# Shaping an antibody against a DUF4286 family protein

The starting design is an antibody Fv, a pair of heavy and light variable domains, set against a DUF4286 family protein. Every structure and binding outcome described here is computed, not measured.

Target: MKTRTLLLLRFNIVAEKEDELNKWYDEVHLPSVVACPGFLSGRRFRANTLPTKAKGINVGKVAKYMTLYELESPAAYETKEFQQARGFREFVPFLSDVTLEMYEEIKCIEKEE

Starting design: VH: QVQLVQSGAEVKKPGSSVKVSCKASGGSFSDNIYSWVRQAPGQGLEWMGWIYPKYKQANYAQKFQGRVIITADESSNTAYMELNSLKSEDTAVYYCAKDKEYRDSPGSNSYGYYLDIWGQGTMVTVSS VL: DIVLTQTPLSLPVSLGDQASISCRSSQSVLSIEGNTDIHWYLQKPGQSPKLLIYKTSSRASGVPDRFSGSGSGTDFTLKISRVEAEDLGVYFCSQQYTSVKFTFGAGTKLELK

Structure prediction before any mutation:
Amino acid sequence: MKTRTLLLLRFNIVAEKEDELNKWYDEVHLPSVVACPGFLSGRRFRANTLPTKAKGINVGKVAKYMTLYELESPAAYETKEFQQARGFREFVPFLSDVTLEMYEEIKCIEKEE
Amino acid sequence: QVQLVQSGAEVKKPGSSVKVSCKASGGSFSDNIYSWVRQAPGQGLEWMGWIYPKYKQANYAQKFQGRVIITADESSNTAYMELNSLKSEDTAVYYCAKDKEYRDSPGSNSYGYYLDIWGQGTMVTVSS
Amino acid sequence: DIVLTQTPLSLPVSLGDQASISCRSSQSVLSIEGNTDIHWYLQKPGQSPKLLIYKTSSRASGVPDRFSGSGSGTDFTLKISRVEAEDLGVYFCSQQYTSVKFTFGAGTKLELK
Repeated sequence: MKTRTLLLLRFNIVAEKEDELNKWYDEVHLPSVVACPGFLSGRRFRANTLPTKAKGINVGKVAKYMTLYELESPAAYETKEFQQARGFREFVPFLSDVTLEMYEEIKCIEKEE
Repeated sequence: QVQLVQSGAEVKKPGSSVKVSCKASGGSFSDNIYSWVRQAPGQGLEWMGWIYPKYKQANYAQKFQGRVIITADESSNTAYMELNSLKSEDTAVYYCAKDKEYRDSPGSNSYGYYLDIWGQGTMVTVSS
Repeated sequence: DIVLTQTPLSLPVSLGDQASISCRSSQSVLSIEGNTDIHWYLQKPGQSPKLLIYKTSSRASGVPDRFSGSGSGTDFTLKISRVEAEDLGVYFCSQQYTSVKFTFGAGTKLELK
């Protein structure tokens, strides 16, 4: 299998809009983006507390929410379908600490069963 | 249709605070976002923050975080900007402006903003 | 933070000249949460700034068609085909560099020779 491209989105949302954003994102936005050409999967994550033994490491700023998209290639970002599907609608004024990053897979090892 | 009328000029001493008002007329106050922008004499424009009155949600430029408080009173259709711990560098004209949303492309879920209506400005002078 | 670099800072003209003002953004296309559009404002002497061009190329209501905006990516241009006396003042470009925050260029003063 060819190497994977990842598109990683992180953000915070004000408490007053959090539930509304999560419902829209899970039910409408995530499915719409994953349906775009060249998108293979999308997963949403909420920040977790580090284990007690890991505390004391000076980790960087952590946004509460992260979305990880697996792409066939960077070209998936440039399609008209994705450019239509992307964005946060009316939630834009309530977001903070928004980052978008793209990574290429350089090594994959899977555990054999 | 929307007009923004600001409070009058103020002279302040260092260390004090100022609160500038911006009264909106001719539109739906609570449904609009309002920005505050300042301009030091002979200088450019500097965005300070905005307020969304309907949700009482404010956001601030990092430079002003902790010194600026932006509020709104829906009953009087008025936005306020309060700047604390004034220094001589805070001498400027302070503008309020109404943000206007748009889609960044047709059919997109992403929105952009620009400042479509500006108040007349309020001169704040900080001197000993 | 995003930096908008305007050139020139001062533009002496004669009435009837064509004028061209440049705005360059440090924001790349992949800084995704923010859109890449540029907005232009004109501040005439003794007045508040007024919207001139929004969304890179759209003229605000009442703005004459001698004003045109263009550009994409990081490079944007405002052109005035025939300068009139009422066009004199300081021109500012502006960009939204996150979903919420704005920045302005330093301004370009359009003035008579």

Numbering is sequential along each chain. Antibody residues are marked heavy or light; all others belong to the target.

The design centres on target Pro93, which meets heavy Ile33, Trp50, Tyr52 and Tyr113, plus light Val100. Among the antibody's binding loops, or CDRs, H2 also covers target Val14, Lys17 and Phe94, H3 lies along Arg89, and L1 reaches Tyr77.

## 1. Swaps in H2, H3 and L1

The first step is heavy Gln57→Leu / heavy Lys100→Gln / light Glu33→Ile. Beforehand, the glutamine rests on target Val14, the lysine has no lasting target contact, and the glutamate grazes Val92.

The design is predicted to bind better, and all three swaps stay. Heavy Leu57 adds target Phe94, light Ile33 settles against Val92, and H3 gains hydrogen bonds to Arg86 and Arg89. Fuller hydrophobic contact may help, though no single swap can take the credit.

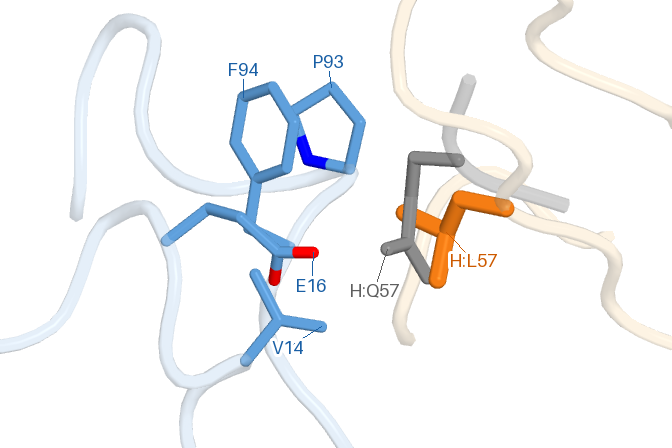
Heavy Gln57→Leu near target Val14, Pro93 and Phe94, with the old side chain gray, the new one orange and target residues blue. In every panel, a dashed line is a polar contact in that particular model; the text follows the consensus of the predictions, so the two can differ.

## 2. Swaps in H2 and L1

Next comes heavy Tyr55→Phe / heavy Leu57→Phe / light Ile32→Pro. The tyrosine contacts target Lys17 and Phe94, the leucine Val14 and Phe94, and the isoleucine Val98, Thr99 and Leu100.

This version is predicted to bind worse than the best design so far and is dropped. Both phenylalanines keep their predecessors' partners, but proline holds only target Val98. Losing the strand residues Thr99 and Leu100 is one plausible cost.

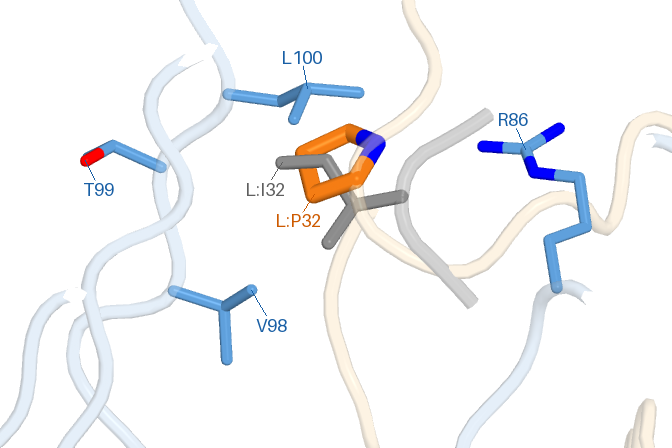
Light Ile32→Pro beside target Arg86, Val98, Thr99 and Leu100.

## 3. Heavy position 103

Heavy Arg103→Lys changes an H3 residue that just brushes target Glu90.

Predicted binding is about the same, so arginine stays. Lysine makes no lasting contact and two H3 hydrogen bonds disappear, suggesting that these interactions contribute little.

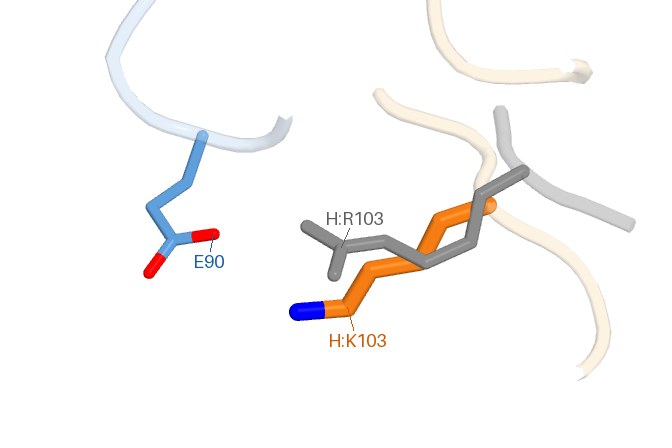
Heavy Arg103→Lys with target Glu90.

## 4. Heavy position 110

Heavy Ser110→Asn enlarges an H3 residue with no regular target partner.

The swap is carried forward, since the design is predicted to bind better. The asparagine only grazes target Arg86 and Gly87, but neighbouring heavy Asn109 trades hydrogen bonds to the backbone of Gln83 and Arg86 for ones to Ala85 and Phe88, and meets Gly87. The benefit probably lies in how the loop sits.

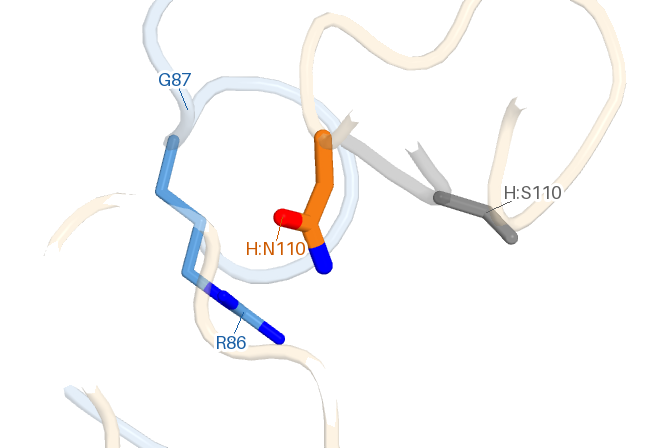
Heavy Ser110→Asn near target Arg86 and Gly87, with the old binder laid onto the new pose.

## 5. Heavy position 111

Heavy Tyr111→Glu replaces an H3 ring lying against target Arg89 and Glu90.

The result is predicted to bind far worse, and tyrosine remains. Glutamate hydrogen-bonds to the Arg89 backbone but gives up the packing. It also brings negative charge near Glu90, where repulsion is a likely penalty.

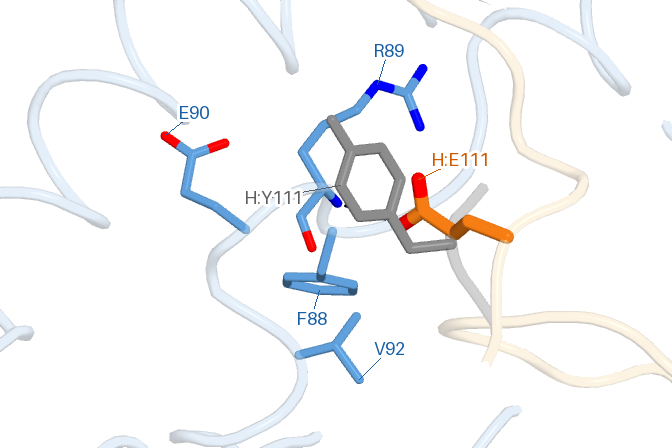
Heavy Tyr111→Glu among target Phe88, Arg89, Glu90 and Val92.

## 6. Swaps in H3, L2 and L3

This step makes heavy Asp99→Leu / light Ser58→Glu / light Thr98→Val. None of the old residues consistently touches the target.

Predicted to bind better, this becomes the best design so far. The new residues also lack steady contacts. Elsewhere, heavy Ser105 gains a hydrogen bond to target Gln84, while heavy Tyr52 leaves Pro93 and light Ile32 leaves Leu9. The contacts do not clearly explain the gain; an indirect effect on loop shape is possible.

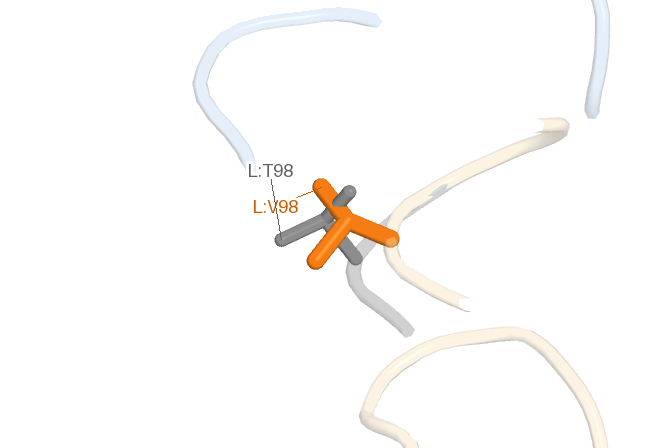
Light Thr98→Val, with no target residue close enough to draw.

## 7. Light position 33

Light Ile33→Glu restores the original L1 residue where isoleucine now contacts target Val92, Leu95 and Val98.

The prediction hardly moves, and isoleucine is retained. Glutamate keeps only Val92, and light Gly34 loses its hydrogen bond to Arg86. The wider hydrophobic contact therefore seems dispensable in this setting.

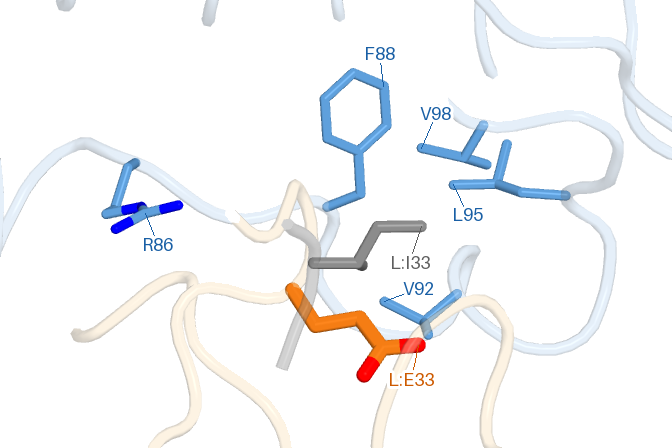
Light Ile33→Glu facing target Val92, Leu95 and Val98.

## 8. Swaps in H2 and H3

In heavy Leu57→Lys / heavy Glu101→Pro / heavy Asn110→Asp, the outgoing leucine covers target Val14 and Phe94. The glutamate skims Glu90, and the asparagine Arg86 and Gly87.

The combination is predicted to bind worse and is set aside. Aspartate forms a salt bridge with Arg86, but lysine loses Phe94 and proline has no steady partner. A charge on the hydrophobic patch or a constrained H3 backbone could be responsible, and the bridge itself may not help.

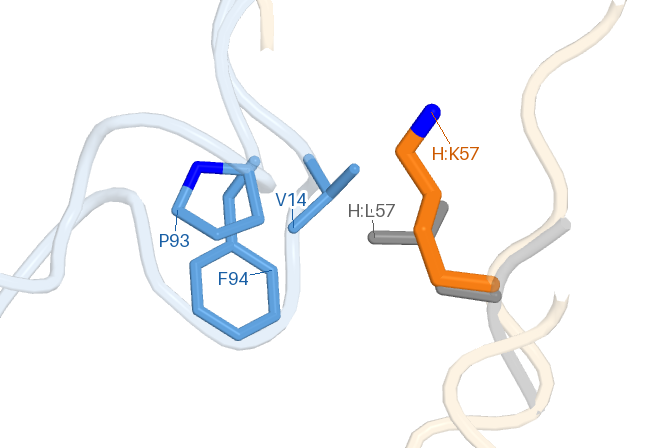
Heavy Leu57→Lys beside target Val14, Pro93 and Phe94.

## 9. Heavy position 110

Heavy Asn110→Leu puts a hydrophobic side chain where asparagine lightly meets target Arg86 and Gly87.

The variant is predicted to bind about as well, so asparagine stays. Leucine leans on Arg86 and light Ile33 gains a backbone hydrogen bond with Phe88, while H3 loses its bonds to Gln84. These changes may cancel; an amide is apparently not essential here.

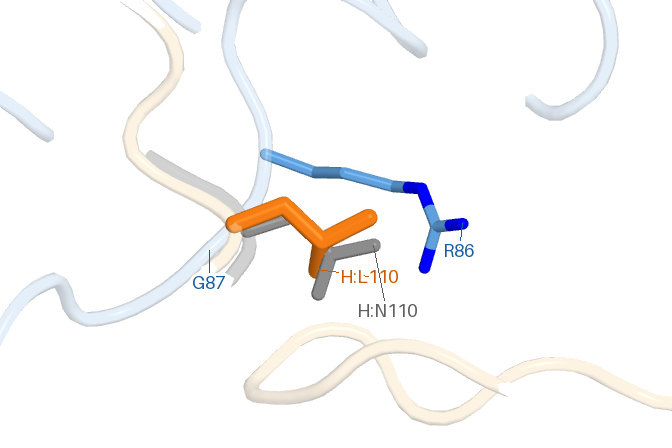
Heavy Asn110→Leu next to target Arg86 and Gly87.

## 10. Heavy position 109

Heavy Asn109→Asp alters an H3 residue that contacts target Gly87 and Arg89 and hydrogen-bonds to the backbone of Ala85, Phe88 and Arg89.

Predicted binding is essentially unchanged, and the swap is not kept. Aspartate retains the packing and bonds backbone to backbone with Gln84, Phe88 and Arg89. Reliance on main-chain atoms probably explains why a similarly shaped side chain serves.

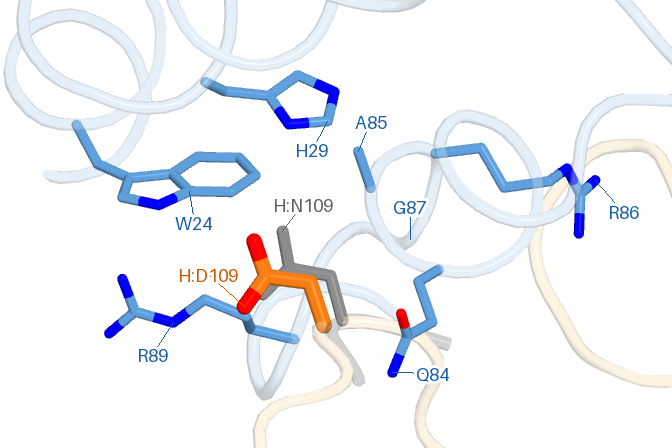
Heavy Asn109→Asp near target Gln84, Ala85, Gly87 and Arg89.

## 11. Light position 31

Light Ser31→Tyr adds bulk to an L1 residue whose backbone hydrogen-bonds to target Arg86.

Little changes in predicted binding, so serine stays. Tyrosine makes the same bond, which likely accounts for the tolerance. H3 meanwhile gains a bond to target Gln83 and loses one to Gln84.

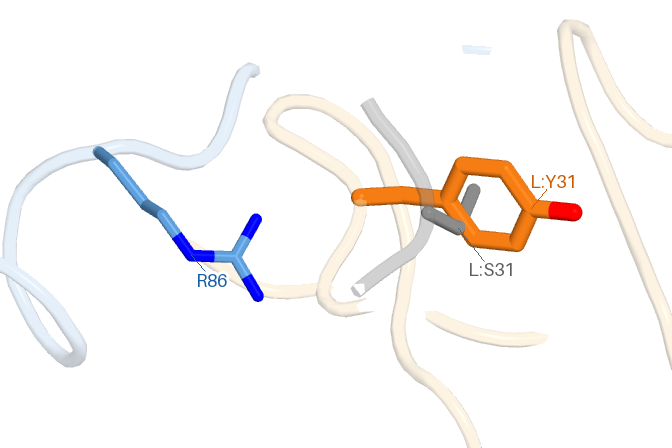
Light Ser31→Tyr with target Arg86.

## 12. Light position 31 again

Light Ser31→Gln places a flexible amide at the same site, where serine's backbone bonds to target Arg86.

Again the design is predicted to bind similarly and is not adopted. Glutamine's backbone bonds to both Arg86 and Tyr77, suggesting once more that this side chain matters little.

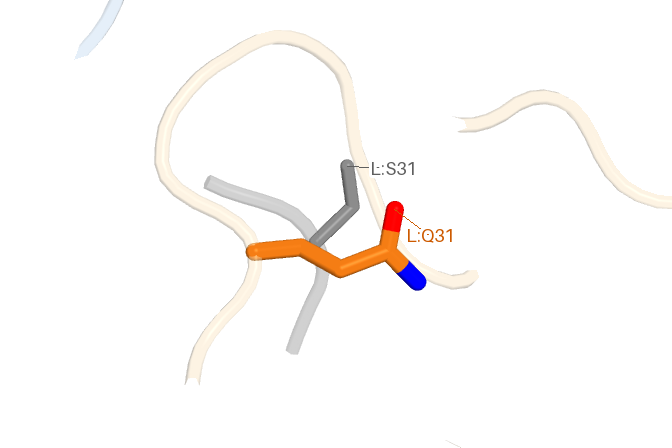
Light Ser31→Gln, with no target residue near enough to show.

## 13. Swaps in H2 and H3

The step is heavy Tyr52→Pro / heavy Gly107→Arg / heavy Asn110→Asp. Tyrosine rests on target Phe94, glycine grazes Gln84, and asparagine brushes Arg86 and Gly87.

This design is predicted to bind far worse and is discarded. Proline still meets Phe94 and aspartate forms the salt bridge with Arg86, but the new arginine finds no steady partner. Heavy Leu57 loses Phe94, and hydrogen bonds to target Lys17 and Gln84 break. Adding proline and removing glycine both restrict backbone shape, so either loop may be distorted.

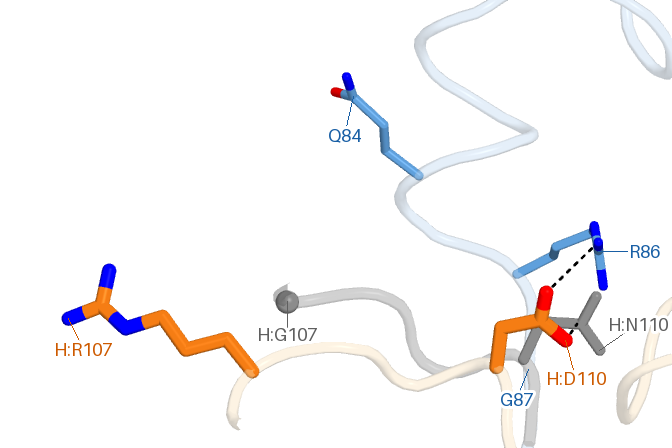
Heavy Asn110→Asp / heavy Gly107→Arg near target Gln84, Arg86 and Gly87.

## 14. Swaps in H2 and L1

Here the swaps are heavy Tyr52→Arg / light Ile32→Val / light Ile33→Gly. The tyrosine contacts target Phe94. Together the isoleucines cover Val92, Leu95 and Val98 through Leu100, and the first also bonds through its backbone to Arg86.

Predicted to bind worse, the variant is left behind. Arginine keeps Phe94, but valine only skims target Val98 and glycine Arg86. Shrinking both L1 side chains strips away hydrophobic contact, a likely cause, although the heavy swap may contribute.

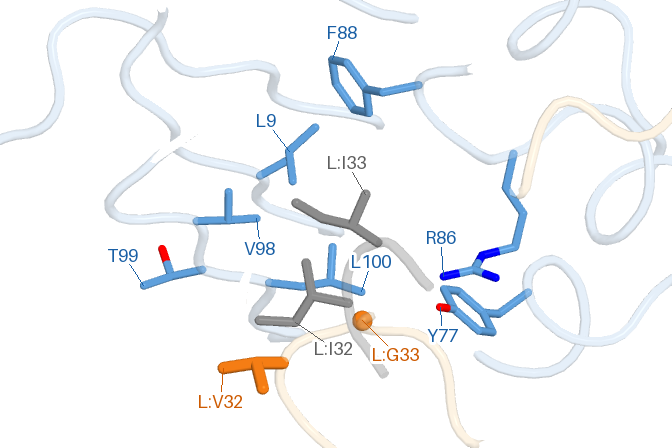
Light Ile32→Val / light Ile33→Gly with target Arg86, Val98, Thr99 and Leu100.

## 15. Swaps in H2, L1 and L3

Now take heavy Leu57→Tyr / light Ile33→Asp / light Ser99→Gln. Leucine touches target Val14 and Phe94, isoleucine touches Val92, Leu95 and Val98, and serine hydrogen-bonds to the Leu95 backbone.

The design is predicted to bind worse, so none is kept. Tyrosine retains both partners, and glutamine keeps the bond while adding packing against Leu95 and Ser96. Aspartate scarcely reaches Val92. This short acid may suit the hydrophobic patch poorly, but glutamate is tolerated here, so charge alone is an unlikely explanation.

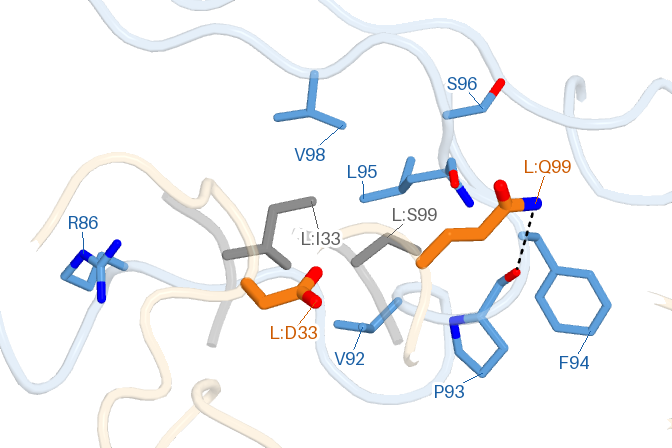
Light Ser99→Gln / light Ile33→Asp near target Val92, Leu95, Ser96 and Val98.

## 16. Swaps in H2, H3 and L1

Before heavy Trp50→Tyr / heavy Asn110→Gln / light Ile32→Arg, tryptophan lies on target Pro93 and asparagine grazes Arg86 and Gly87. Isoleucine bonds to Arg86 and covers Val98 through Leu100.

Predicted binding stays level, and the best design so far stands. Tyrosine hydrogen-bonds to the Pro93 backbone; glutamine bonds to the Gln83 backbone and rests on Arg86. Light Arg32 only brushes Arg86 and Leu100, so heavy-chain gains may offset light-chain losses.

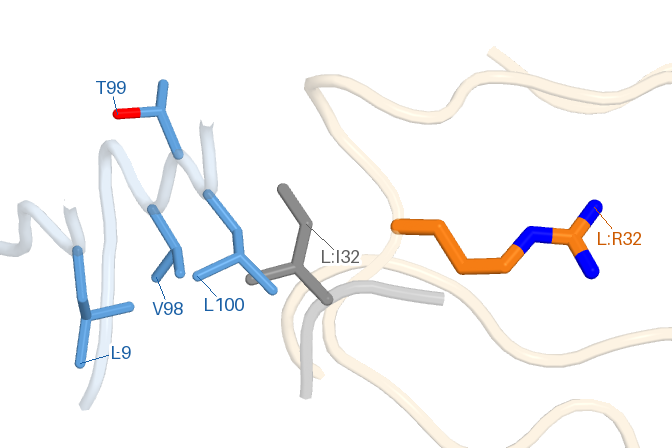
Light Ile32→Arg beside target Leu9, Val98, Thr99 and Leu100.

## 17. Heavy position 111

Heavy Tyr111→Thr puts a small, neutral residue in place of the ring against target Arg89 and Glu90.

The variant is predicted to bind about equally well, and tyrosine stays. Threonine contacts Arg89 and bonds to its backbone, while heavy Arg103 also meets Arg89. The ring thus seems optional, and glutamate's penalty more likely reflects its charge or the lost Arg89 packing.

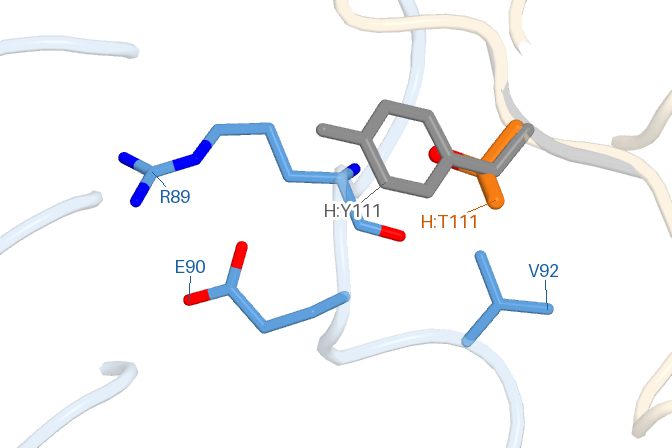
Heavy Tyr111→Thr with target Arg89, Glu90 and Val92.

## What this target wants

The best design overall comes from step 6 and carries the swaps of steps 1, 4 and 6. It is predicted to bind far better than the start, with moderate confidence in the modelled interface.

Final design: VH: QVQLVQSGAEVKKPGSSVKVSCKASGGSFSDNIYSWVRQAPGQGLEWMGWIYPKYKLANYAQKFQGRVIITADESSNTAYMELNSLKSEDTAVYYCAKLQEYRDSPGSNNYGYYLDIWGQGTMVTVSS VL: DIVLTQTPLSLPVSLGDQASISCRSSQSVLSIIGNTDIHWYLQKPGQSPKLLIYKTSERASGVPDRFSGSGSGTDFTLKISRVEAEDLGVYFCSQQYVSVKFTFGAGTKLELK

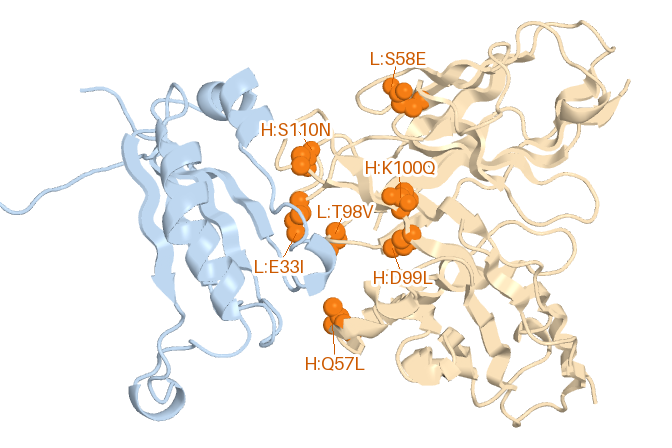
The final complex, with the target pale blue, the binder pale orange and side chains that differ from the start as orange spheres.

The predictions favor aromatic and aliphatic cover around target Val92, Pro93 and Phe94. Heavy Ile33, Trp50 and Tyr113 and light Val100 surround Pro93, while heavy Tyr52, Tyr55 and Leu57 meet Phe94. Light Ile32 and Ile33 extend the cover toward target Leu100, although each can be replaced in some settings.

Along target Gln84 to Arg89, they favor hydrogen bonds involving backbone atoms, notably from heavy Asn109 and light Ser31, both of which tolerate the side chains tried. Heavy position 110 does as well with leucine as with asparagine, which outperforms serine. Heavy position 111 suits a neutral residue that lies against Arg89.

The clearest thing to avoid is glutamate at heavy 111. With less certainty, because the swaps come in groups, the predictions disfavor new prolines in these loops, shrinking both L1 isoleucines, and giving up Phe94 contact for a salt bridge to Arg86.